The target was nicotinate ribosyltransferase.

Target sequence: MSDQVFIGHDYFNAWYVDGALKESAKPDYLNIETLMTVFPDADVYWMDDDMYDELLNGDDYPVDLRDVPLDRMRKIQ

Starting antibody Fv, with VH and VL each numbered sequentially: VH: EVQLLESGGGLVQPGGSLRLSCAASGFKSSIHPMSWVRQAPGKGLEWVSAILGSGTFTYYADSVKGRFTISRDNSKNTLYLQMNSLRAEDTAVYYCAKDSPRVGGFAFWGQGTLVTVSS VL: DIVMTQSPDSLAVSLGERATINCKSSQSLVGQGTGKNRLAWYQQKPGQPPKLLIYWASNLASGVPDRFSGSGSGTDFTLTISSLQAEDVAVYYCQQQGFPPETFGQGTKVEIK

Backbone model:
């Protein structure tokens, strides 16, 4: 029943559950391809470097998914 | 300002136990991975353990698996390392360290706490 | 585990001259899905914790002088100090990052000749 959203980038990935940030970590600690296998129905997005620099300027992913500009990101899944 | 401060080091006999703490400030620790890195006197750096923001996912070097337990209390912004069955080769300065999402390495380190395991 | 091997173990360089430290990994450090070389360089002075210099092989960390640079890819990496200053006397470590256990090289001591 939980909504899963993954946001990928080369530096840090993020995992949102029901609109709240659950984890963020380097890719091999929080691997998007592995998560896609476990959660095949999850929404998956990818950030380019410019969006990552803008979003992570404050050194944190937003806690609330509503503050992530998903419409500017490439949807993978 | 991110600040990390380790405590809990000391002298202990082989087979003994210690619990290290790392007090964190200047960031919301609940969303940041944290790591322990150690350095034996006169030797190089050795990664020991990591824990993700929620505390659910933990990782260990083979040299400490089964003896050390990493944990965190996000209400206190504190990272822990429970060290059991200590051996002489565990003698080291223990640092806590934090990744930064803006950079891909350990951008923040504490000053370290010394653990000496000796008969 | 990925073994990180640095060379040389120690290096003496005259003030203002170039210092070069090499780091070799036992496996490629290019992460699947990231495309980045997961290699960091640290500087450590006596009695101090390590300080991050370079991340992802070639990116200069904030506040690090531009005389420091990193290069290389795959398994072979280099840290270069283009003009050694007195304050650069330290031990330097490479580290593979992101592949637990995140192993370090054995260190390279840099001194003034």
């Amino acid at each position: 029943m939980s909504d899963q959203v993954f946001i990928g980038h080369d530096y840090f990935n993020a995992w949102y559950v029901d609109g709240a940030l659950k984890e963020s970590a380097k890719p091999d600690y929080l691997n998007i391809e592995t998560l896609m296998t476990v959660f095949p129905d999850a929404d998956v997005y990818w950030m380019d470097d410019d969006m990552y620099d803008e979003l992570l300027n404050g050194d944190d992913y937003p806690v609330d998914l509503r503050d992530v500009p998903l419409d500017r990101m490439r949807k993978i899944q | 300002e991110v600040q990390l401060l380790e405590s809990g080091g000391g002298l202990v006999q082989p087979g003994g136990s210690l619990r290290l703490s790392c007090a964190a400030s200047g960031f919301k620790s609940s969303i940041h991975p944290m790591s322990w890195v150690r350095q034996a006197p006169g030797k190089g750096l050795e990664w020991v353990s990591a824990i993700l923001g929620s505390g659910t996912f933990t990782y260990y070097a083979d040299s400490v698996k089964g003896r050390f337990t990493i944990s965190r209390d996000n209400s206190k912004n504190t990272l822990y390392l429970q060290m059991n069955s200590l051996r002489a080769e565990d003698t080291a300065v223990y640092y806590c360290a934090k990744d930064s999402p803006r950079v891909g390495g350990f951008a923040f380190w504490g000053q370290g706490t010394l653990v000496t395991v000796s008969s | 585990d990925i073994v990180m091997t640095q060379s040389p173990d120690s290096l003496a360089v005259s003030l203002g001259e170039r210092a070069t430290i090499n780091c070799k990994s036992s496996q490629s450090l290019v992460g699947q899905g990231t495309g980045k070389n997961r290699l960091a360089w640290y500087q450590q002075k006596p009695g101090q914790p390590p300080k991050l210099l370079i991340y992802w092989a070639s990116n200069l960390a904030s506040g690090v002088p531009d005389r420091f640079s990193g290069s290389g890819s795959g398994t072979d990496f280099t840290l270069t100090i283009s003009s050694l200053q007195a304050e650069d006397v330290a031990v330097y470590y490479c580290q593979q990052q992101g592949f637990p256990p995140e192993t370090f090289g054995q260190g390279t001591k840099v001194e003034i000749k």

Every structure and every effect on binding described here came from computation, and none was measured in an experiment.

In the first round, VH Arg102Asp was predicted to destabilize the complex. In CDR-H3, the arginine had lain against target Leu56 and Asp59 and hydrogen-bonded to the Asn57 backbone and, through its own backbone, to Asp59. The aspartate reached only target Gly58, and the bonds from VH His32 and Ser100 to target Asp60 and Asp59 also disappeared. A short, negative side chain probably suited this acidic loop poorly. The starting design remained the running best.

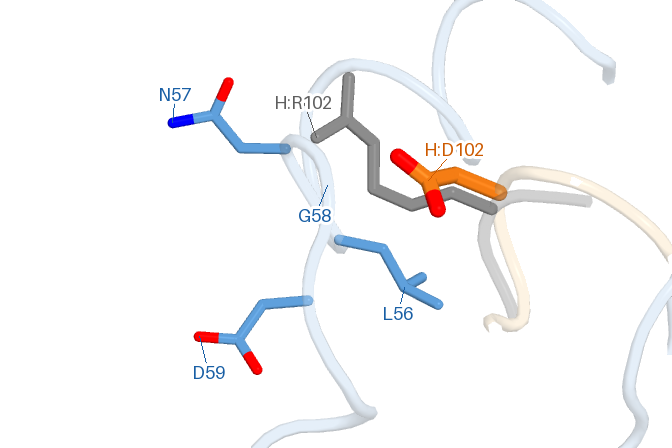
VH Arg102Asp with target Leu56, Asn57, Gly58 and Asp59, showing the old side chain in gray, the new one in orange and target residues in blue. Dashes in these pictures mark polar contacts in a single prediction; the text follows the consensus of the predictions, so the two can differ.

VH Arg102Lys was predicted to be harmless, with no real gain. Lysine gave up the arginine's hydrogen bonds but still rested on target Leu56 and Asp59. Taken with the aspartate result, this suggested that length and positive charge mattered more than those particular bonds. Arginine was retained.

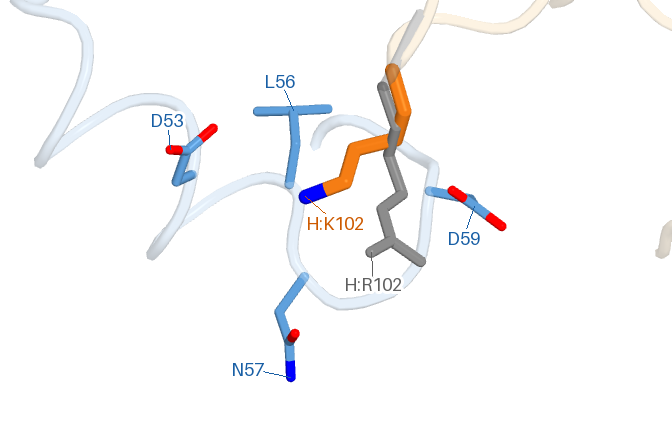
VH Arg102Lys with target Asp53, Leu56, Asn57 and Asp59.

With VH His32Asn, in CDR-H1, the modelled interface held steady. Asparagine reproduced the histidine's hydrogen bond to target Asp60, so a smaller polar side chain apparently could do the same job. The running best kept histidine.

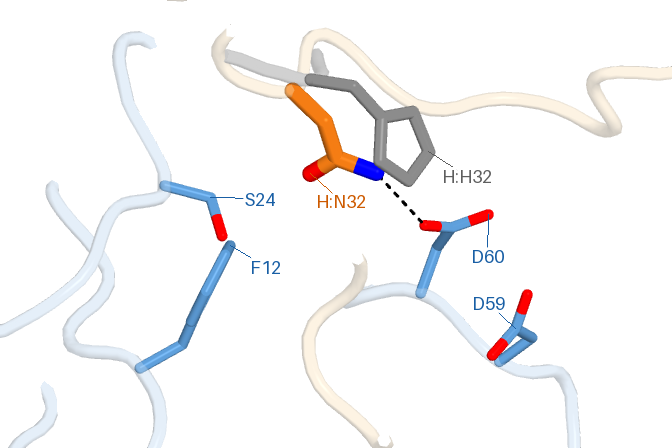
VH His32Asn with target Phe12, Ser24, Asp59 and Asp60.

VL Asn59Phe, in CDR-L2, made no appreciable difference to predicted binding. The asparagine had no consistent contact with the target, and the phenylalanine only grazed target Tyr11, probably burying too little surface to matter. It was not kept.

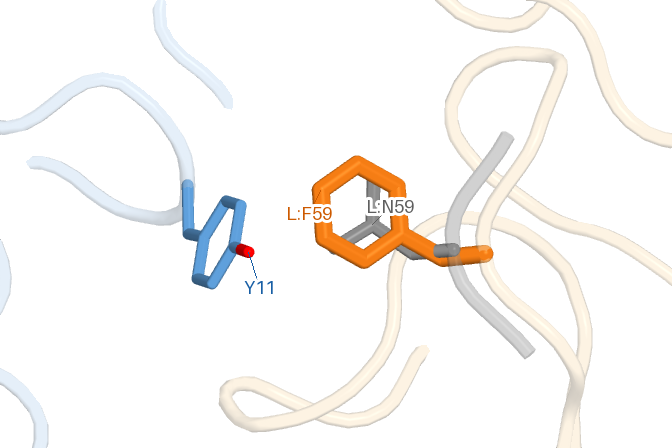
VL Asn59Phe with target Tyr11.

VL Phe99Asn was predicted to be harmless and was not adopted either. The CDR-L3 phenylalanine had leaned on target Asp28, which the asparagine hardly reached. An aromatic ring against a carboxylate seemed to have contributed little.

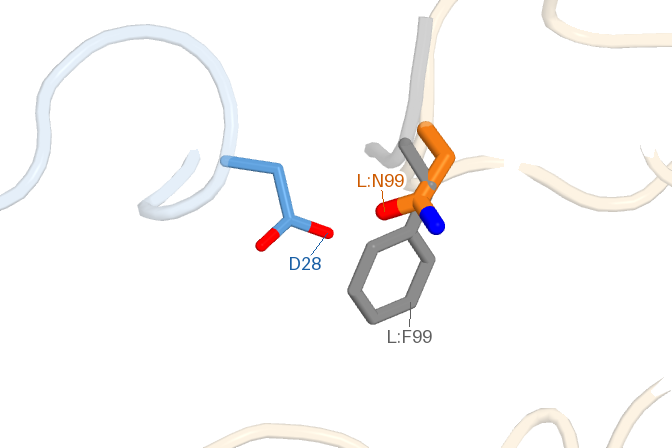
VL Phe99Asn with target Asp28.

Next came VL Pro100Val, and the modelled interface improved. This CDR-L3 proline had contacted only target Tyr29, whereas valine covered both Asp28 and Tyr29. Framework residue VH Trp47 gained packing and a hydrogen bond with target Tyr29, and VL Gln97 settled against target Lys26, although VL Phe99 drew away from Asp28. The branched side chain, or release from proline's backbone constraint, may have let the antibody close more snugly around this loop. The variant became the running best.

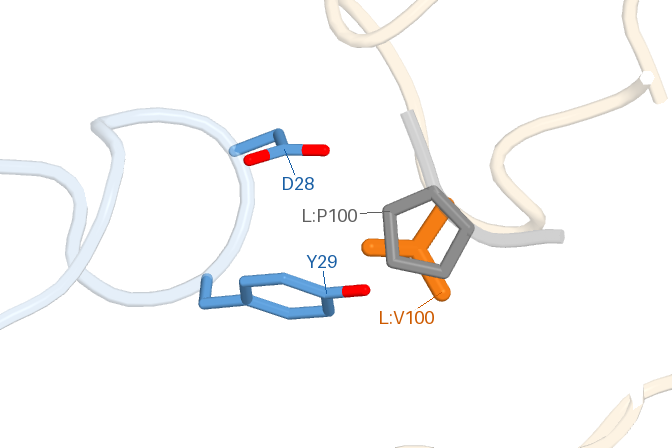
VL Pro100Val with target Asp28 and Tyr29.

VH Phe57His, VL Thr34Lys and VL Glu102Arg, made together, were predicted to be harmful. In CDR-H2, histidine replaced the phenylalanine's packing on target Trp15 and Glu23 with a hydrogen bond to Glu23. In CDR-L1, lysine only brushed target Asp10, against which threonine had sat. In CDR-L3, arginine turned an unfavorable charge pairing with target Asp28 into a salt bridge, but lost the glutamate's salt bridge to target Lys26 and hydrogen bond to Tyr29. VH Trp47 also left that tyrosine. The losses presumably outweighed the gains, though no single substitution could be blamed, and all three were dropped.

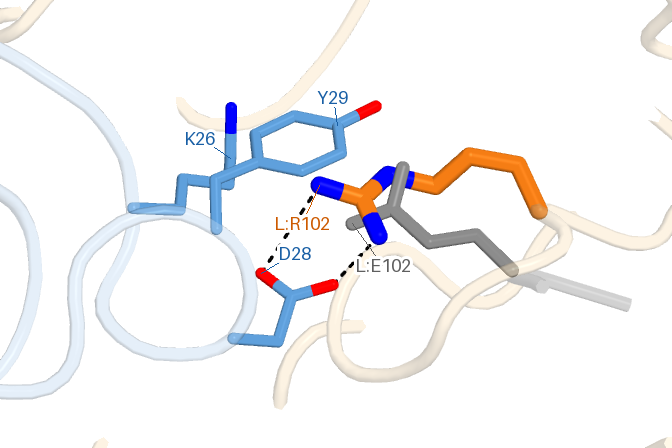
VL Glu102Arg with target Lys26, Asp28 and Tyr29.

The combination of VH Ile31His, VL Gly31Leu and VL Gly33Tyr was predicted to stabilize the complex. In CDR-H1, histidine kept the isoleucine's backbone hydrogen bond to target Ser24 and lay against Leu21 instead of Asp60. Neither CDR-L1 glycine had engaged the target consistently. The leucine now met target Asp10 and Tyr11, while the tyrosine packed against Asp10 and Trp46 and bonded to Asp10 through its backbone. Filling unused space beside aromatic residues was a plausible source of the gain, but the contributions were not separated. All three entered the running best.

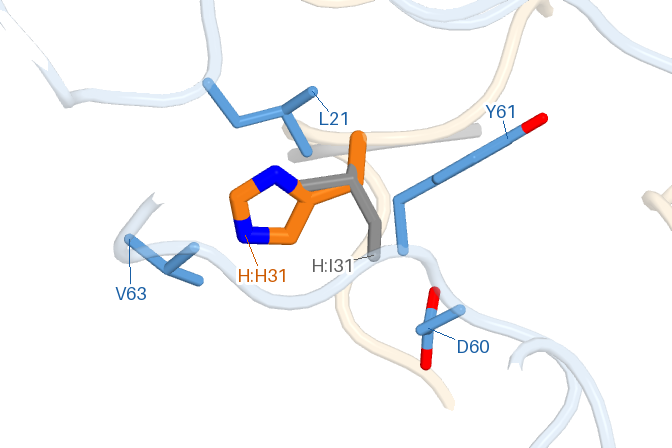
VH Ile31His with target Leu21, Asp60, Tyr61 and Val63.

VL Phe99Tyr left the modelled interface essentially unchanged. By now the phenylalanine only skimmed target Asp28, and tyrosine did the same, its hydroxyl finding no partner on the target. Like the earlier asparagine, it suggested a tolerant position, and phenylalanine stayed.

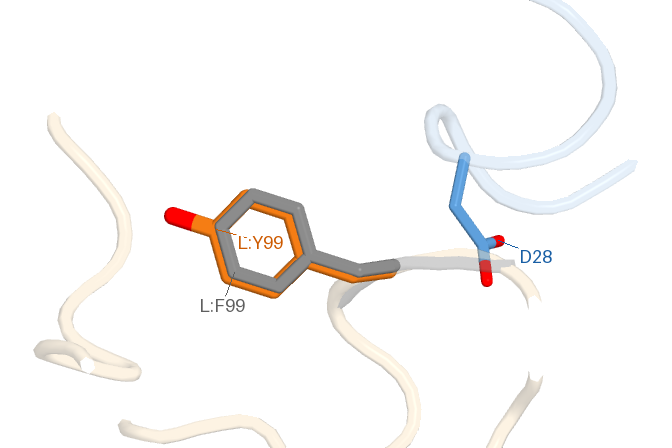
VL Phe99Tyr with target Asp28.

VH Ser100Asn, in CDR-H3, was predicted to be harmless. The serine's hydrogen bond to target Asp59 gave way to a faint contact with Phe12, and the backbone of VH Arg102 lost its bond to Asp59 too. These bonds were apparently dispensable, but with nothing gained, serine was retained.

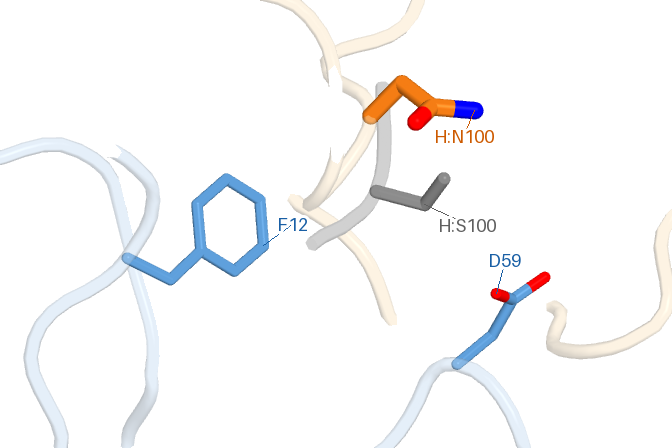
VH Ser100Asn with target Phe12 and Asp59.

For VH Phe106Glu, also in CDR-H3, the predicted effect was neutral. Glutamate formed a salt bridge with target Lys26, which phenylalanine had scarcely touched. That lysine already had acidic partners in VH Asp99 and VL Glu102, so another may have added little. Contacts elsewhere were both gained and lost, and the running best was unchanged.

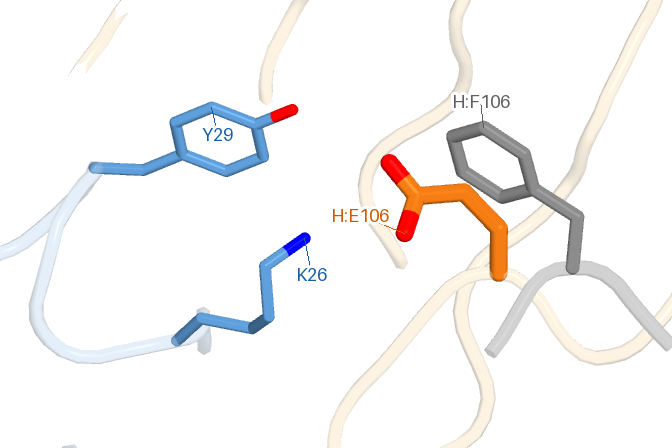
VH Phe106Glu with target Lys26 and Tyr29.

When VH His31Leu, VH His32Ala and VL Trp56Ile were combined, the modelled interface deteriorated. Leucine kept the contact with target Leu21 but lost the backbone bond to Ser24. Alanine made no lasting contact, where histidine had bonded to target Asp60 and the Asp59 backbone. In CDR-L2, isoleucine still rested on target Tyr11, as tryptophan had. VH Ser100 and Arg102 also lost their bonds to target Asp59. A weaker hold on the acidic loop was a likely cause, though none of the substitutions was tested alone. The set was discarded.

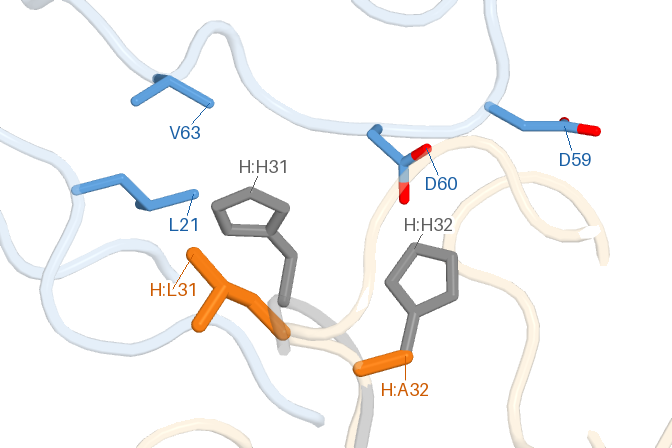
VH His31Leu and His32Ala with target Leu21, Asp59, Asp60 and Val63.

VH His32Tyr was predicted to be neither helpful nor harmful. Tyrosine preserved the hydrogen bond to the target Asp59 backbone and gave up the one to Asp60, which VH His31 now contacted. As with asparagine, keeping some polar link to this loop seemed sufficient. Histidine stayed in place.

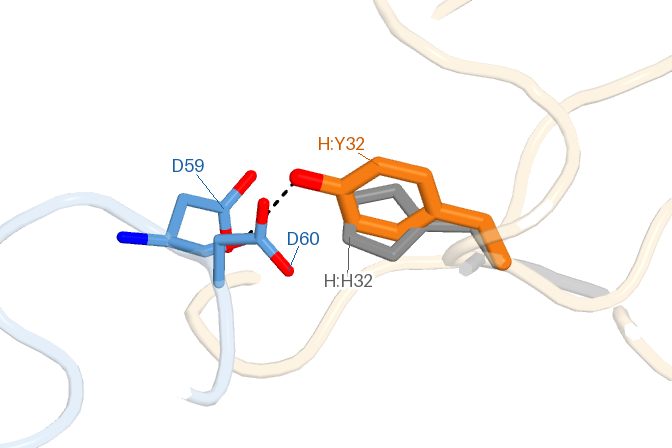
VH His32Tyr with target Asp59 and Asp60.

VH Ala50Phe, in CDR-H2, was predicted to destabilize the complex. Both side chains contacted target Tyr29, but with the larger ring VH Trp47 lost its packing and hydrogen bond there, and VH Leu52 came away from target Ala25. New contacts from VH Pro33 and Ser35 to the tyrosine did not compensate. Phenylalanine probably crowded a pocket that alanine left open, and it was rejected.

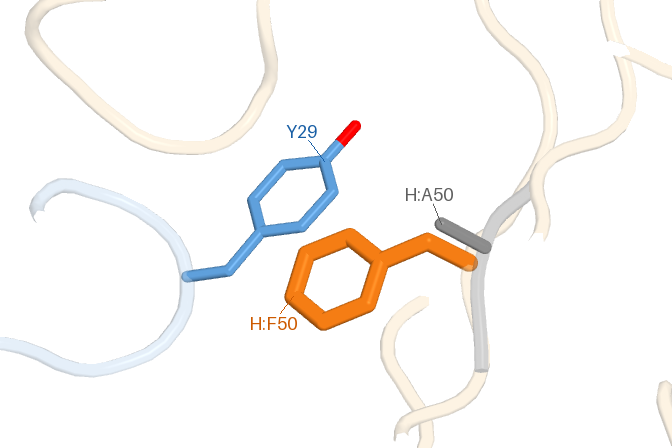
VH Ala50Phe with target Tyr29.

VL Gly98Ala, in CDR-L3, was predicted to be helpful. Glycine and alanine each made only glancing contact with target Asp28, so the direct contacts did not explain the result. Farther away, VH Lys28, His32 and Pro33 gained packing on target Asp59, Phe12 and Tyr29, respectively, while VH His31, Trp47 and Ser100 lost interactions. The methyl group may have restricted the loop and subtly changed how the Fv sat. The variant became the running best.

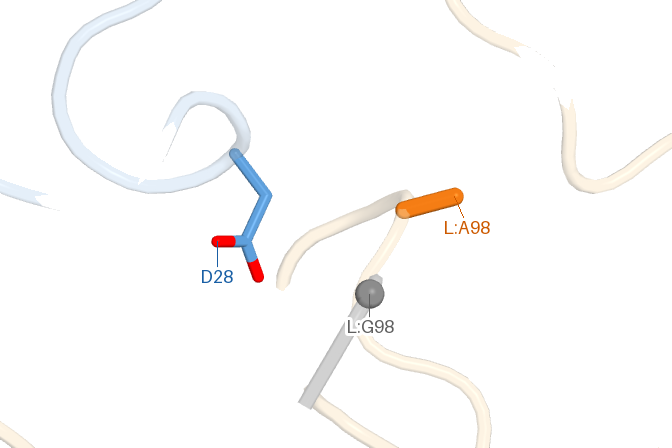
VL Gly98Ala with target Asp28.

VH Asp99Asn, in CDR-H3, was predicted to be harmless. Asparagine kept the packing against target Phe12 and Lys26 while losing the salt bridge to Lys26, and VL Gln97 lost its hydrogen bond to that lysine. Shape may have mattered more than charge here, perhaps because VL Glu102 still supplied a counter-charge. Aspartate was retained.

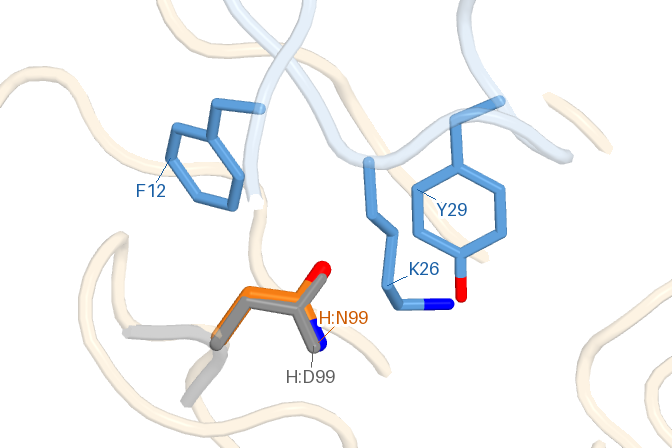
VH Asp99Asn with target Phe12, Lys26 and Tyr29.

The best design overall carried VH Ile31His and VL Gly31Leu, Gly33Tyr, Gly98Ala and Pro100Val. Its predicted binding was far better than that of the starting design, and its interface was modelled with confidence.

Final design: VH: EVQLLESGGGLVQPGGSLRLSCAASGFKSSHHPMSWVRQAPGKGLEWVSAILGSGTFTYYADSVKGRFTISRDNSKNTLYLQMNSLRAEDTAVYYCAKDSPRVGGFAFWGQGTLVTVSS VL: DIVMTQSPDSLAVSLGERATINCKSSQSLVLQYTGKNRLAWYQQKPGQPPKLLIYWASNLASGVPDRFSGSGSGTDFTLTISSLQAEDVAVYYCQQQAFVPETFGQGTKVEIK

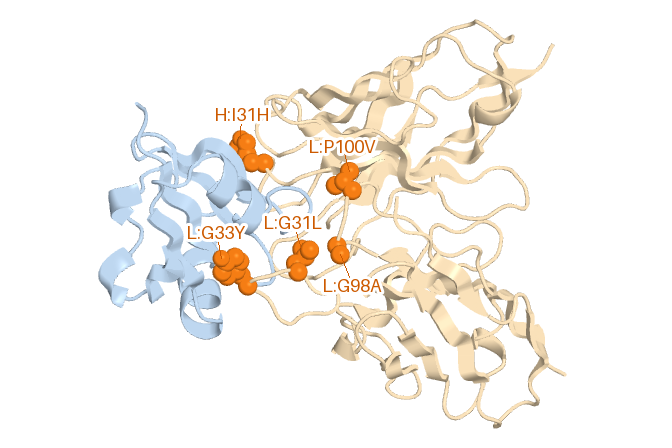
The whole final complex, with the target in pale blue, the binder in pale orange and side chains that differ from the start as orange spheres.

The predictions favored a close, uncrowded fit around target Tyr29, with small Ala at VH 50, Val at VL 100 and Ala at VL 98 nearby. In the final model, VH Ser35, VH Trp47 and VL Glu102 hydrogen-bonded to this tyrosine, and target Lys26 was held by VH Asp99, VL Gln97 and VL Glu102. At the acidic loop containing target Asp59 and Asp60, the predictions favored a long, positive side chain at VH 102 and appeared to prefer a hydrogen-bonding one at VH 32.

Larger side chains at VL 31 and 33 were favored as a group with VH His31. In the final model, VL Leu31 rested on target Pro27, and VL Tyr33 covered a largely hydrophobic patch of target Ile32, Glu33, Met36, Trp46 and Ile76. Aromatic packing completed the interface, with VH Phe57 on target Trp15 and VL Trp56 on target Tyr11.

Substitutions at VL 59, VL 99, VH 100 and VH 106 offered no predicted gain. The predictions argued against an acid at VH 102 and bulk at VH 50. Less certainly, since these were tested only in combinations, they also disfavored removing the polar side chain at VH 32, reversing the charge at VL 102 and replacing the aromatic residues at VH 57 and VL 56 with smaller ones.